Biochemist: The target is a thioredoxin domain-containing protein from Ignicoccus: MITSYEEFEEKIKEGVSVVVFTAEWVPASKRLVEKLVEYLENFKVKVIEVDVAMAPRVMSEERVFIIPTVKVYLNGKVVITQEDTTGNVAVDAEHLRRALKEVMKRKGVPLR

The starting minibinder is: SREQREEIERLYREIEELAKILVRKNGKYKESVRHIRKAVERLKRGGTVDKDIIMLARAMKRWLVKNVKIEEALENQ

The predicted pose of the binder on its target:
């Protein structure tokens, strides 16, 4: 589990990283991580969980105010932020998957 | 700072009082309250107080206050 901003920066530095900001008092945020691992298993992406209770500095530095928030990083730079989740993890994961495909297609970044 | 330490200690006390109330009102919150208590325990053990820790404690308190208010509203129906 990520506990420092330095560890977070190293994990998102290269490639495509799908980061889910979670909290233990928001159970759906934990389920969203599992659903994204499932829905993105065939893509060359890293699914990374940041629990805000364990890494509040990451939450602060990345300006996350809503849980869950999903941020997608391409080589360390944020390219997608999803804050408008429905709470239905299957729907939310599918929305993120579609956004990921669209954005990476425009940027010429292969996901397989 | 002394002000930050006083605030965080007050927040920890408020969080525990709210957690007790919430679980008493509805047992479905036992899992979330357990997680909140564990988070507070970790923060206390770490011994540091800064803006990020205070912000997290405030977030937990807000979550608890919100749910206590929801349960109070349901009791009045």
């Amino acid at each position: 589990m990520i506990t420092s901003y330095e560890e977070f920066e190293e994990k998102i530095k290269e490639g495509v990283s799908v980061v889910v900001f979670t909290a233990e008092w928001v159970p759906a945020s934990k389920r969203l991580v599992e659903k994204l691992v499932e829905y993105l298993e065939n893509f060359k992406v890293k699914v990374i969980e940041v629990d805000v209770a364990m890494a509040p500095r990451v939450m602060s530095e990345e300006r996350v105010f809503i849980i869950p928030t999903v941020k997608v990083y391409l080589n360390g730079k944020v390219v997608i932020t999803q804050e408008d989740t429905t709470g239905n993890v299957a729907v939310d994961a599918e929305h993120l998957r579609r956004a990921l495909k669209e954005v990476m297609k425009r940027k010429g970044v292969p996901l397989r | 700072s002394r002000e930050q330490r006083e605030e965080i200690e007050r927040l920890y006390r408020e969080i525990e009082e709210l957690a007790k109330i919430l679980v008493r009102k509805n047992g479905k919150y036992k899992e979330s309250v357990r997680h909140i208590r564990k988070a507070v325990e970790r923060l206390k053990r770490g011994g540091t107080v800064d803006k990020d820790i205070i912000m997290l404690a405030r977030a937990m308190k807000r979550w608890l206050v919100k749910n206590v208010k929801i349960e109070e509203a349901l009791e009045n129906q």

Structural biologist: Every structure and outcome here is a computed view of the interface, not an experimental measurement.

Biochemist: What do I36L, in the binder's second helix, and L56K, in its third, do together?

Structural biologist: Neither original residue has a known partner, because the starting design cannot be placed reliably. The mutant scores level with it. Leu36 lies against target Trp25 and Lys56 against target Ala53 and Pro56, without net benefit.

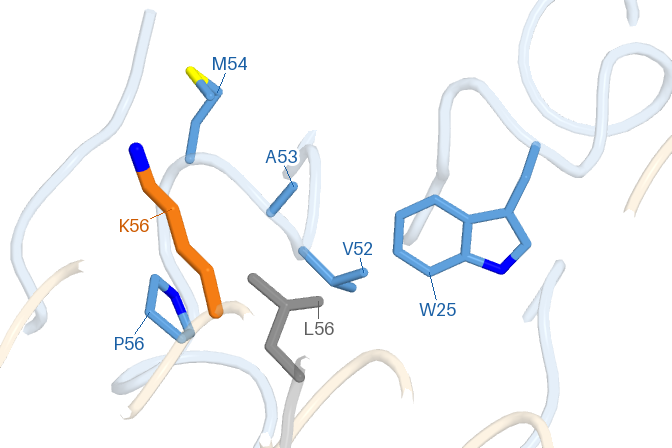
L56K beside target Trp25, Ala53 and Pro56, with the old side chain gray, the new one orange and target residues blue. The close-ups each come from a single predicted structure, whose polar contacts are dashed; the text follows the consensus of the predictions, so the two can differ.

Biochemist: What about D52E in the third helix?

Structural biologist: Asp52 has no dependable contacts to compare. Lengthening it makes no predicted difference, and the placement stays uncertain.

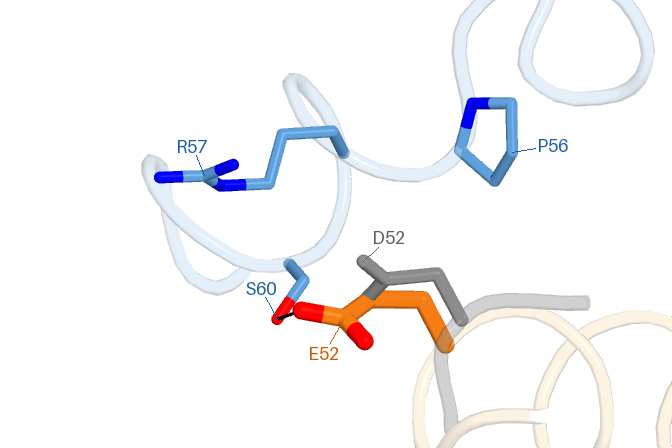
D52E with target Pro56, Arg57 and Ser60.

Biochemist: And M55I, one turn along?

Structural biologist: Met55's partners are also unknown. The mutant ties with the start, and the branched side chain settles no pose.

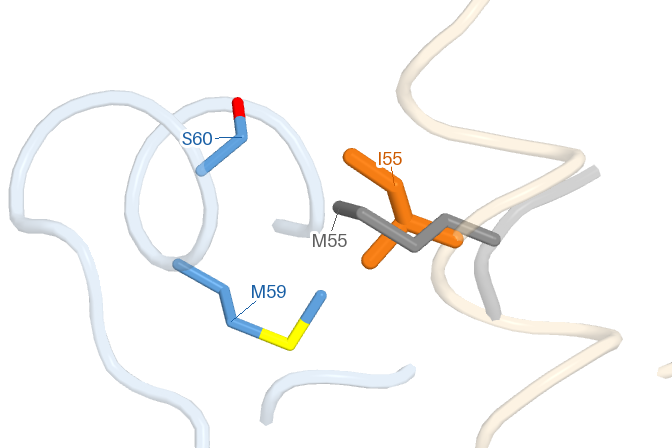
M55I with target Met59 and Ser60.

Biochemist: How do L56R and M60F fare as a pair?

Structural biologist: Both replace third-helix hydrophobic residues without established contacts. The mutant underperforms in silico. Its placement is unreliable too, so I cannot say which substitution costs it.

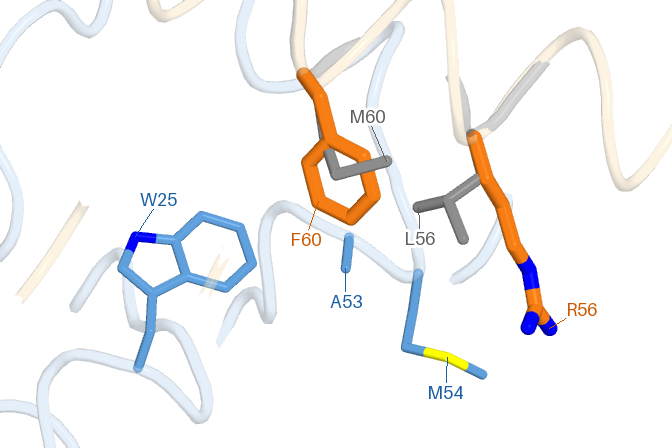
L56R and M60F with target Trp25, Ala53 and Met54.

Biochemist: What does A39S do in the second helix?

Structural biologist: Ala39 has no assignable partner. Adding a hydroxyl leaves the prediction about the same, with the docking unresolved.

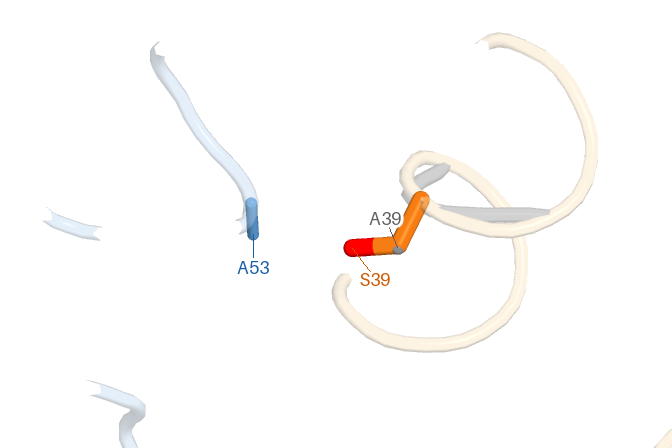
A39S with target Ala53.

Biochemist: And the bulkier A39I?

Structural biologist: From the same unplaced alanine, this also scores level. Neither polarity nor bulk here anchors the starting design.

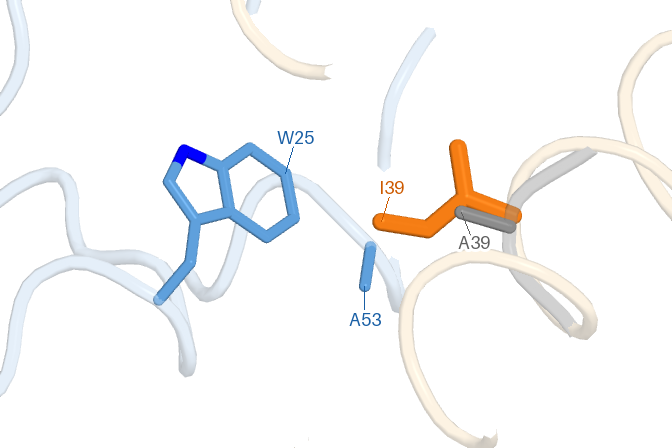
A39I with target Trp25 and Ala53.

Biochemist: What happens with L56A?

Structural biologist: Leu56 has no trustworthy contacts in the start. Trimming it brings a predicted gain, making this the current lead. The binder now has a defined pose, with Ala56 grazing target Val52, Pro56 and Met59. A small side chain may ease the approach in this background, though such light contacts explain little.

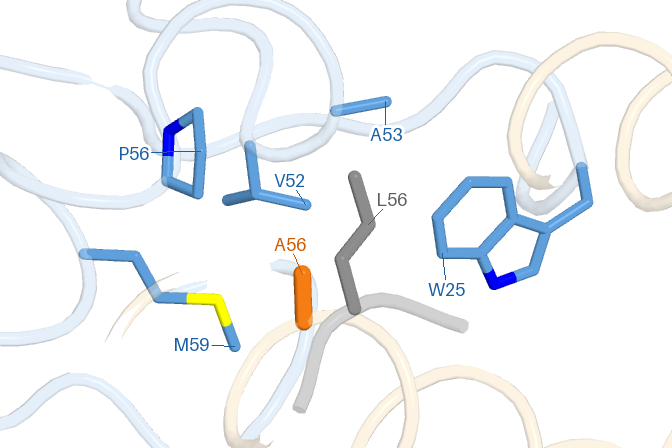
L56A with target Val52, Pro56 and Met59.

Biochemist: How does D52E do on that background?

Structural biologist: Binder Asp52 now rests against Pro56, Arg57 and Ser60 in a target helix, hydrogen bonding to the serine. The mutant scores below the current lead and loses its defined pose. Glutamate keeps the charge, but its extra methylene probably misplaces the carboxylate.

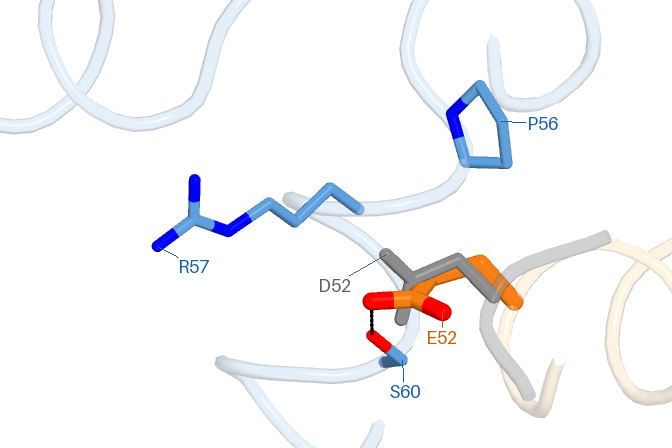
D52E with target Pro56, Arg57 and Ser60.

Biochemist: What about I36L alone?

Structural biologist: Binder Ile36 sits against Trp25, in a target loop. The mutant outperforms the current lead in silico and replaces it. Leu36 keeps that partner, while binder Thr48 reaches target Pro56 and Asp52 packs less against target Ser60. Leucine branches farther from the backbone, which may suit both the helix and the indole ring.

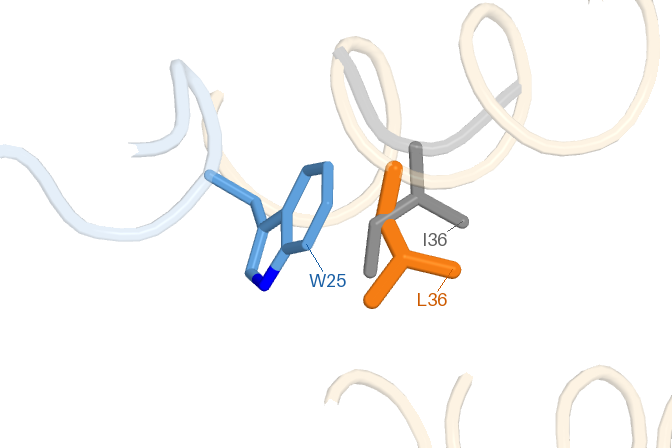
I36L with target Trp25.

Biochemist: And D52E with Leu36 in place?

Structural biologist: Here Asp52 touches target Pro56, forms a salt bridge with Arg57 and hydrogen bonds to Ser60. The predicted loss is large, and the binder again has no reliable placement. Once there is a defined interface, side-chain length appears to matter greatly here.

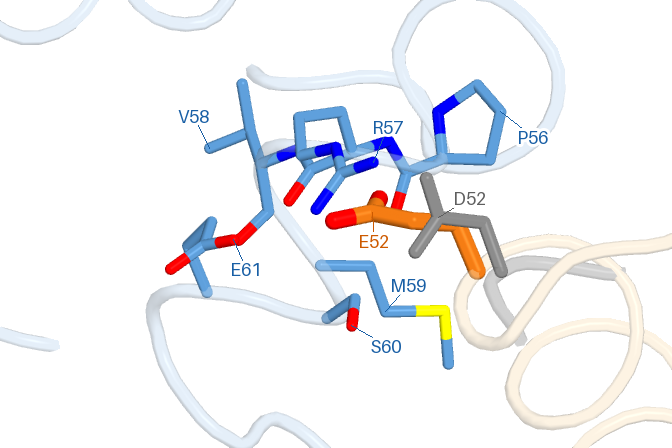
D52E with target Pro56, Arg57 and Ser60.

Biochemist: What does S32W do in the second helix?

Structural biologist: Ser32 nestles against target Trp25 and hydrogen bonds to its backbone. This mutant scores far below the current lead. Trp32 meets target Pro27 instead, and both Trp25 contacts vanish. A small hydroxyl can probably approach the loop backbone where a large ring cannot.

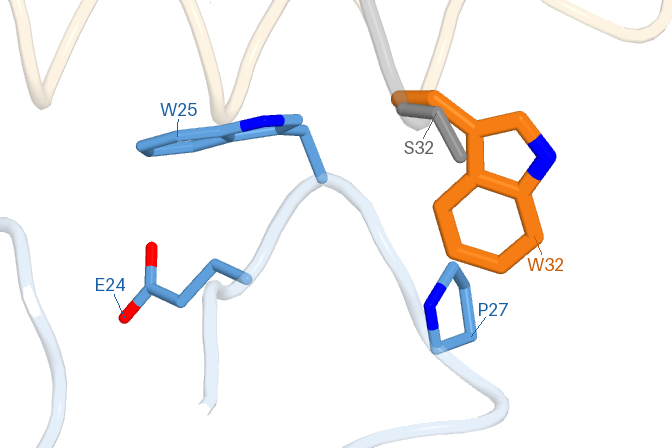
S32W with target Glu24, Trp25 and Pro27.

Biochemist: What about W63Y in the third helix?

Structural biologist: Binder Trp63 covers target Trp25 and Val26. The substitution gives a predicted loss, although Tyr63 keeps both partners and adds a hydrogen bond to the Trp25 backbone. The broader indole may cover this hydrophobic patch better.

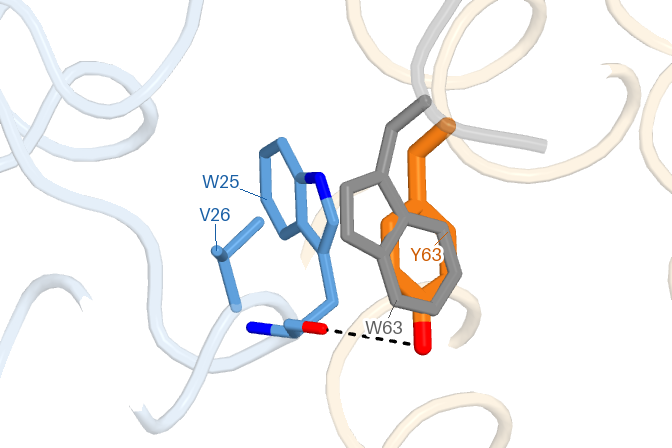
W63Y with target Trp25 and Val26.

Biochemist: And T48A, in the loop between those helices?

Structural biologist: Binder Thr48 leans on target Pro56. The mutant scores above the current lead and takes over. Ala48 only brushes the proline, so the threonine contact seems dispensable; the contacts do not explain the gain itself.

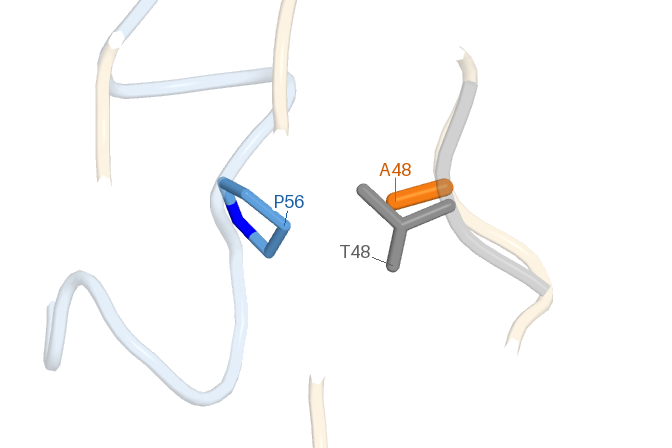
T48A with target Pro56.

Biochemist: How does W63Y behave alongside Ala48?

Structural biologist: Trp63 still lies over target Trp25 and Val26. The mutant underperforms by a wide margin in silico. Tyr63 touches both but makes no backbone hydrogen bond, and binder Asp52 loses its salt bridge to target Arg57. The smaller ring may shift the whole binder.

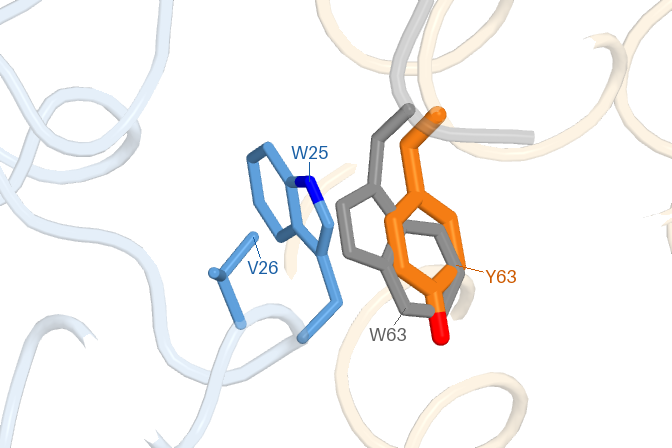
W63Y with target Trp25 and Val26.

Biochemist: What about K51H with D52S?

Structural biologist: Binder Lys51 sits near the like-charged target Arg57, while Asp52 contacts Pro56, pairs with Arg57 and hydrogen bonds to Ser60. The result is a large predicted loss. His51 has no lasting contact, and Ser52 touches Pro56 and Arg57 without either polar interaction. Losing those plausibly outweighs any relief of repulsion, but the substitutions are not separated.

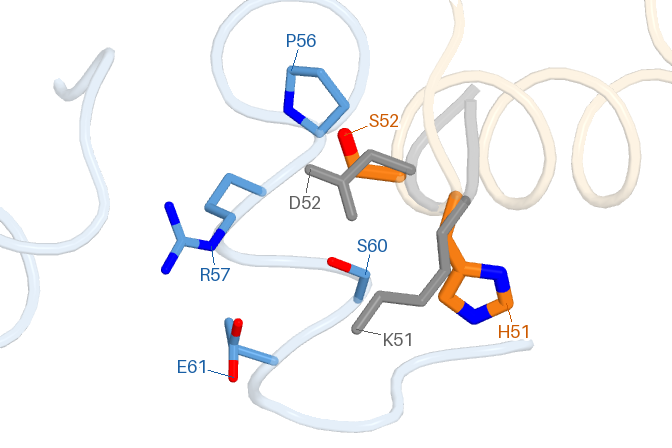
K51H and D52S with target Pro56, Arg57 and Ser60.

Biochemist: And H35F with A56L?

Structural biologist: His35, in the second helix, touches target Glu24 and Trp25 and hydrogen bonds to the glutamate; Ala56 skims target Met59. The pair outperforms the current lead in silico and is carried forward. Phe35 keeps both neighbors without the hydrogen bond, and Leu56 reaches target Trp25, Val52 and Met59. More hydrophobic burial is the likely reason, though neither substitution can take sole credit. Leu56 is the starting residue, so its value seems to depend on its surroundings.

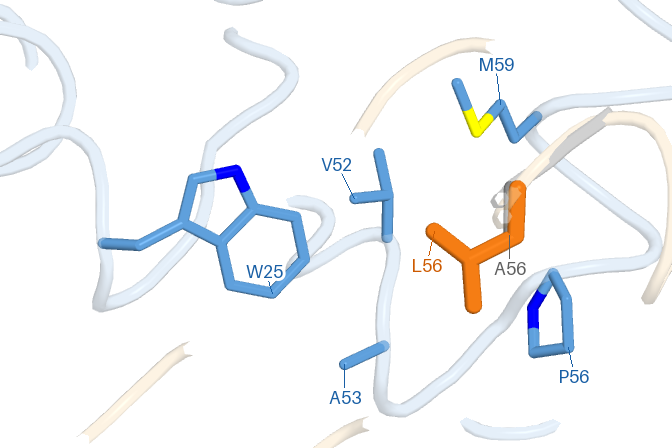
A56L with target Trp25, Val52 and Met59.

Biochemist: What does L36Y do?

Structural biologist: Binder Leu36 rests on target Trp25. The mutant scores far below the current lead. Tyr36 still touches Trp25, but binder Ala39 leaves that residue and Met55 leaves target Arg63, while binder Leu43 and Ala59 meet target Pro56 and Ile67, respectively. The bulky ring probably pushes the helices into a poorer arrangement.

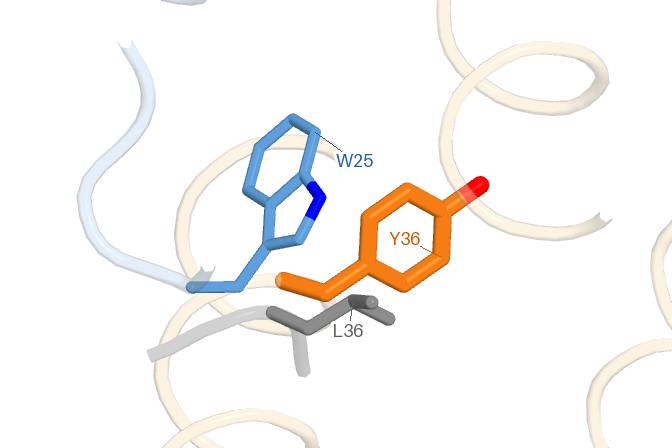
L36Y with target Trp25.

Biochemist: Which design is best overall?

Structural biologist: The one carrying H35F, I36L and T48A, with leucine restored at position 56. It scores far above the start and has a confidently predicted interface: SREQREEIERLYREIEELAKILVRKNGKYKESVRFLRKAVERLKRGGAVDKDIIMLARAMKRWLVKNVKIEEALENQ

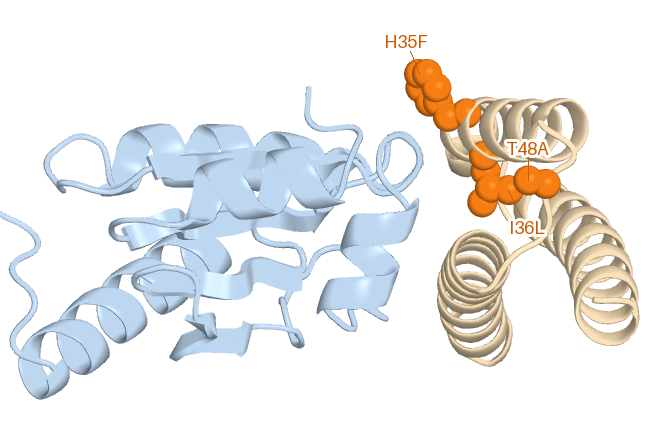
The final complex, with the target pale blue, the binder pale orange and side chains that differ from the start as orange spheres.

Biochemist: So what does this target want from a binder?

Structural biologist: The predictions favor a largely hydrophobic cradle around target Trp25, built from binder Phe35, Leu36, Ala39, Leu56, Met60 and Trp63. Position 36 does best with leucine, and position 63 with tryptophan. Small, polar Ser32 hydrogen bonds to the same loop's backbone.

Against the target helix, they favor a short acid, Asp52, which hydrogen bonds to Ser60 and in some models pairs with Arg57. Binder Ile53 meets target Pro56, Met55 contacts target Ser60, Arg63 and Phe65, and binder Arg62 hydrogen bonds to the Phe65 backbone, though the individual value of these contacts is not established. At binder position 48, alanine is preferred to threonine.

The substitutions to avoid, by these predictions, are tryptophan at 32, tyrosine at 36 or 63, glutamate at 52, and the pairing of His51 with Ser52. Keeping the same neighbors or the same charge is not enough when a side chain's size and shape change.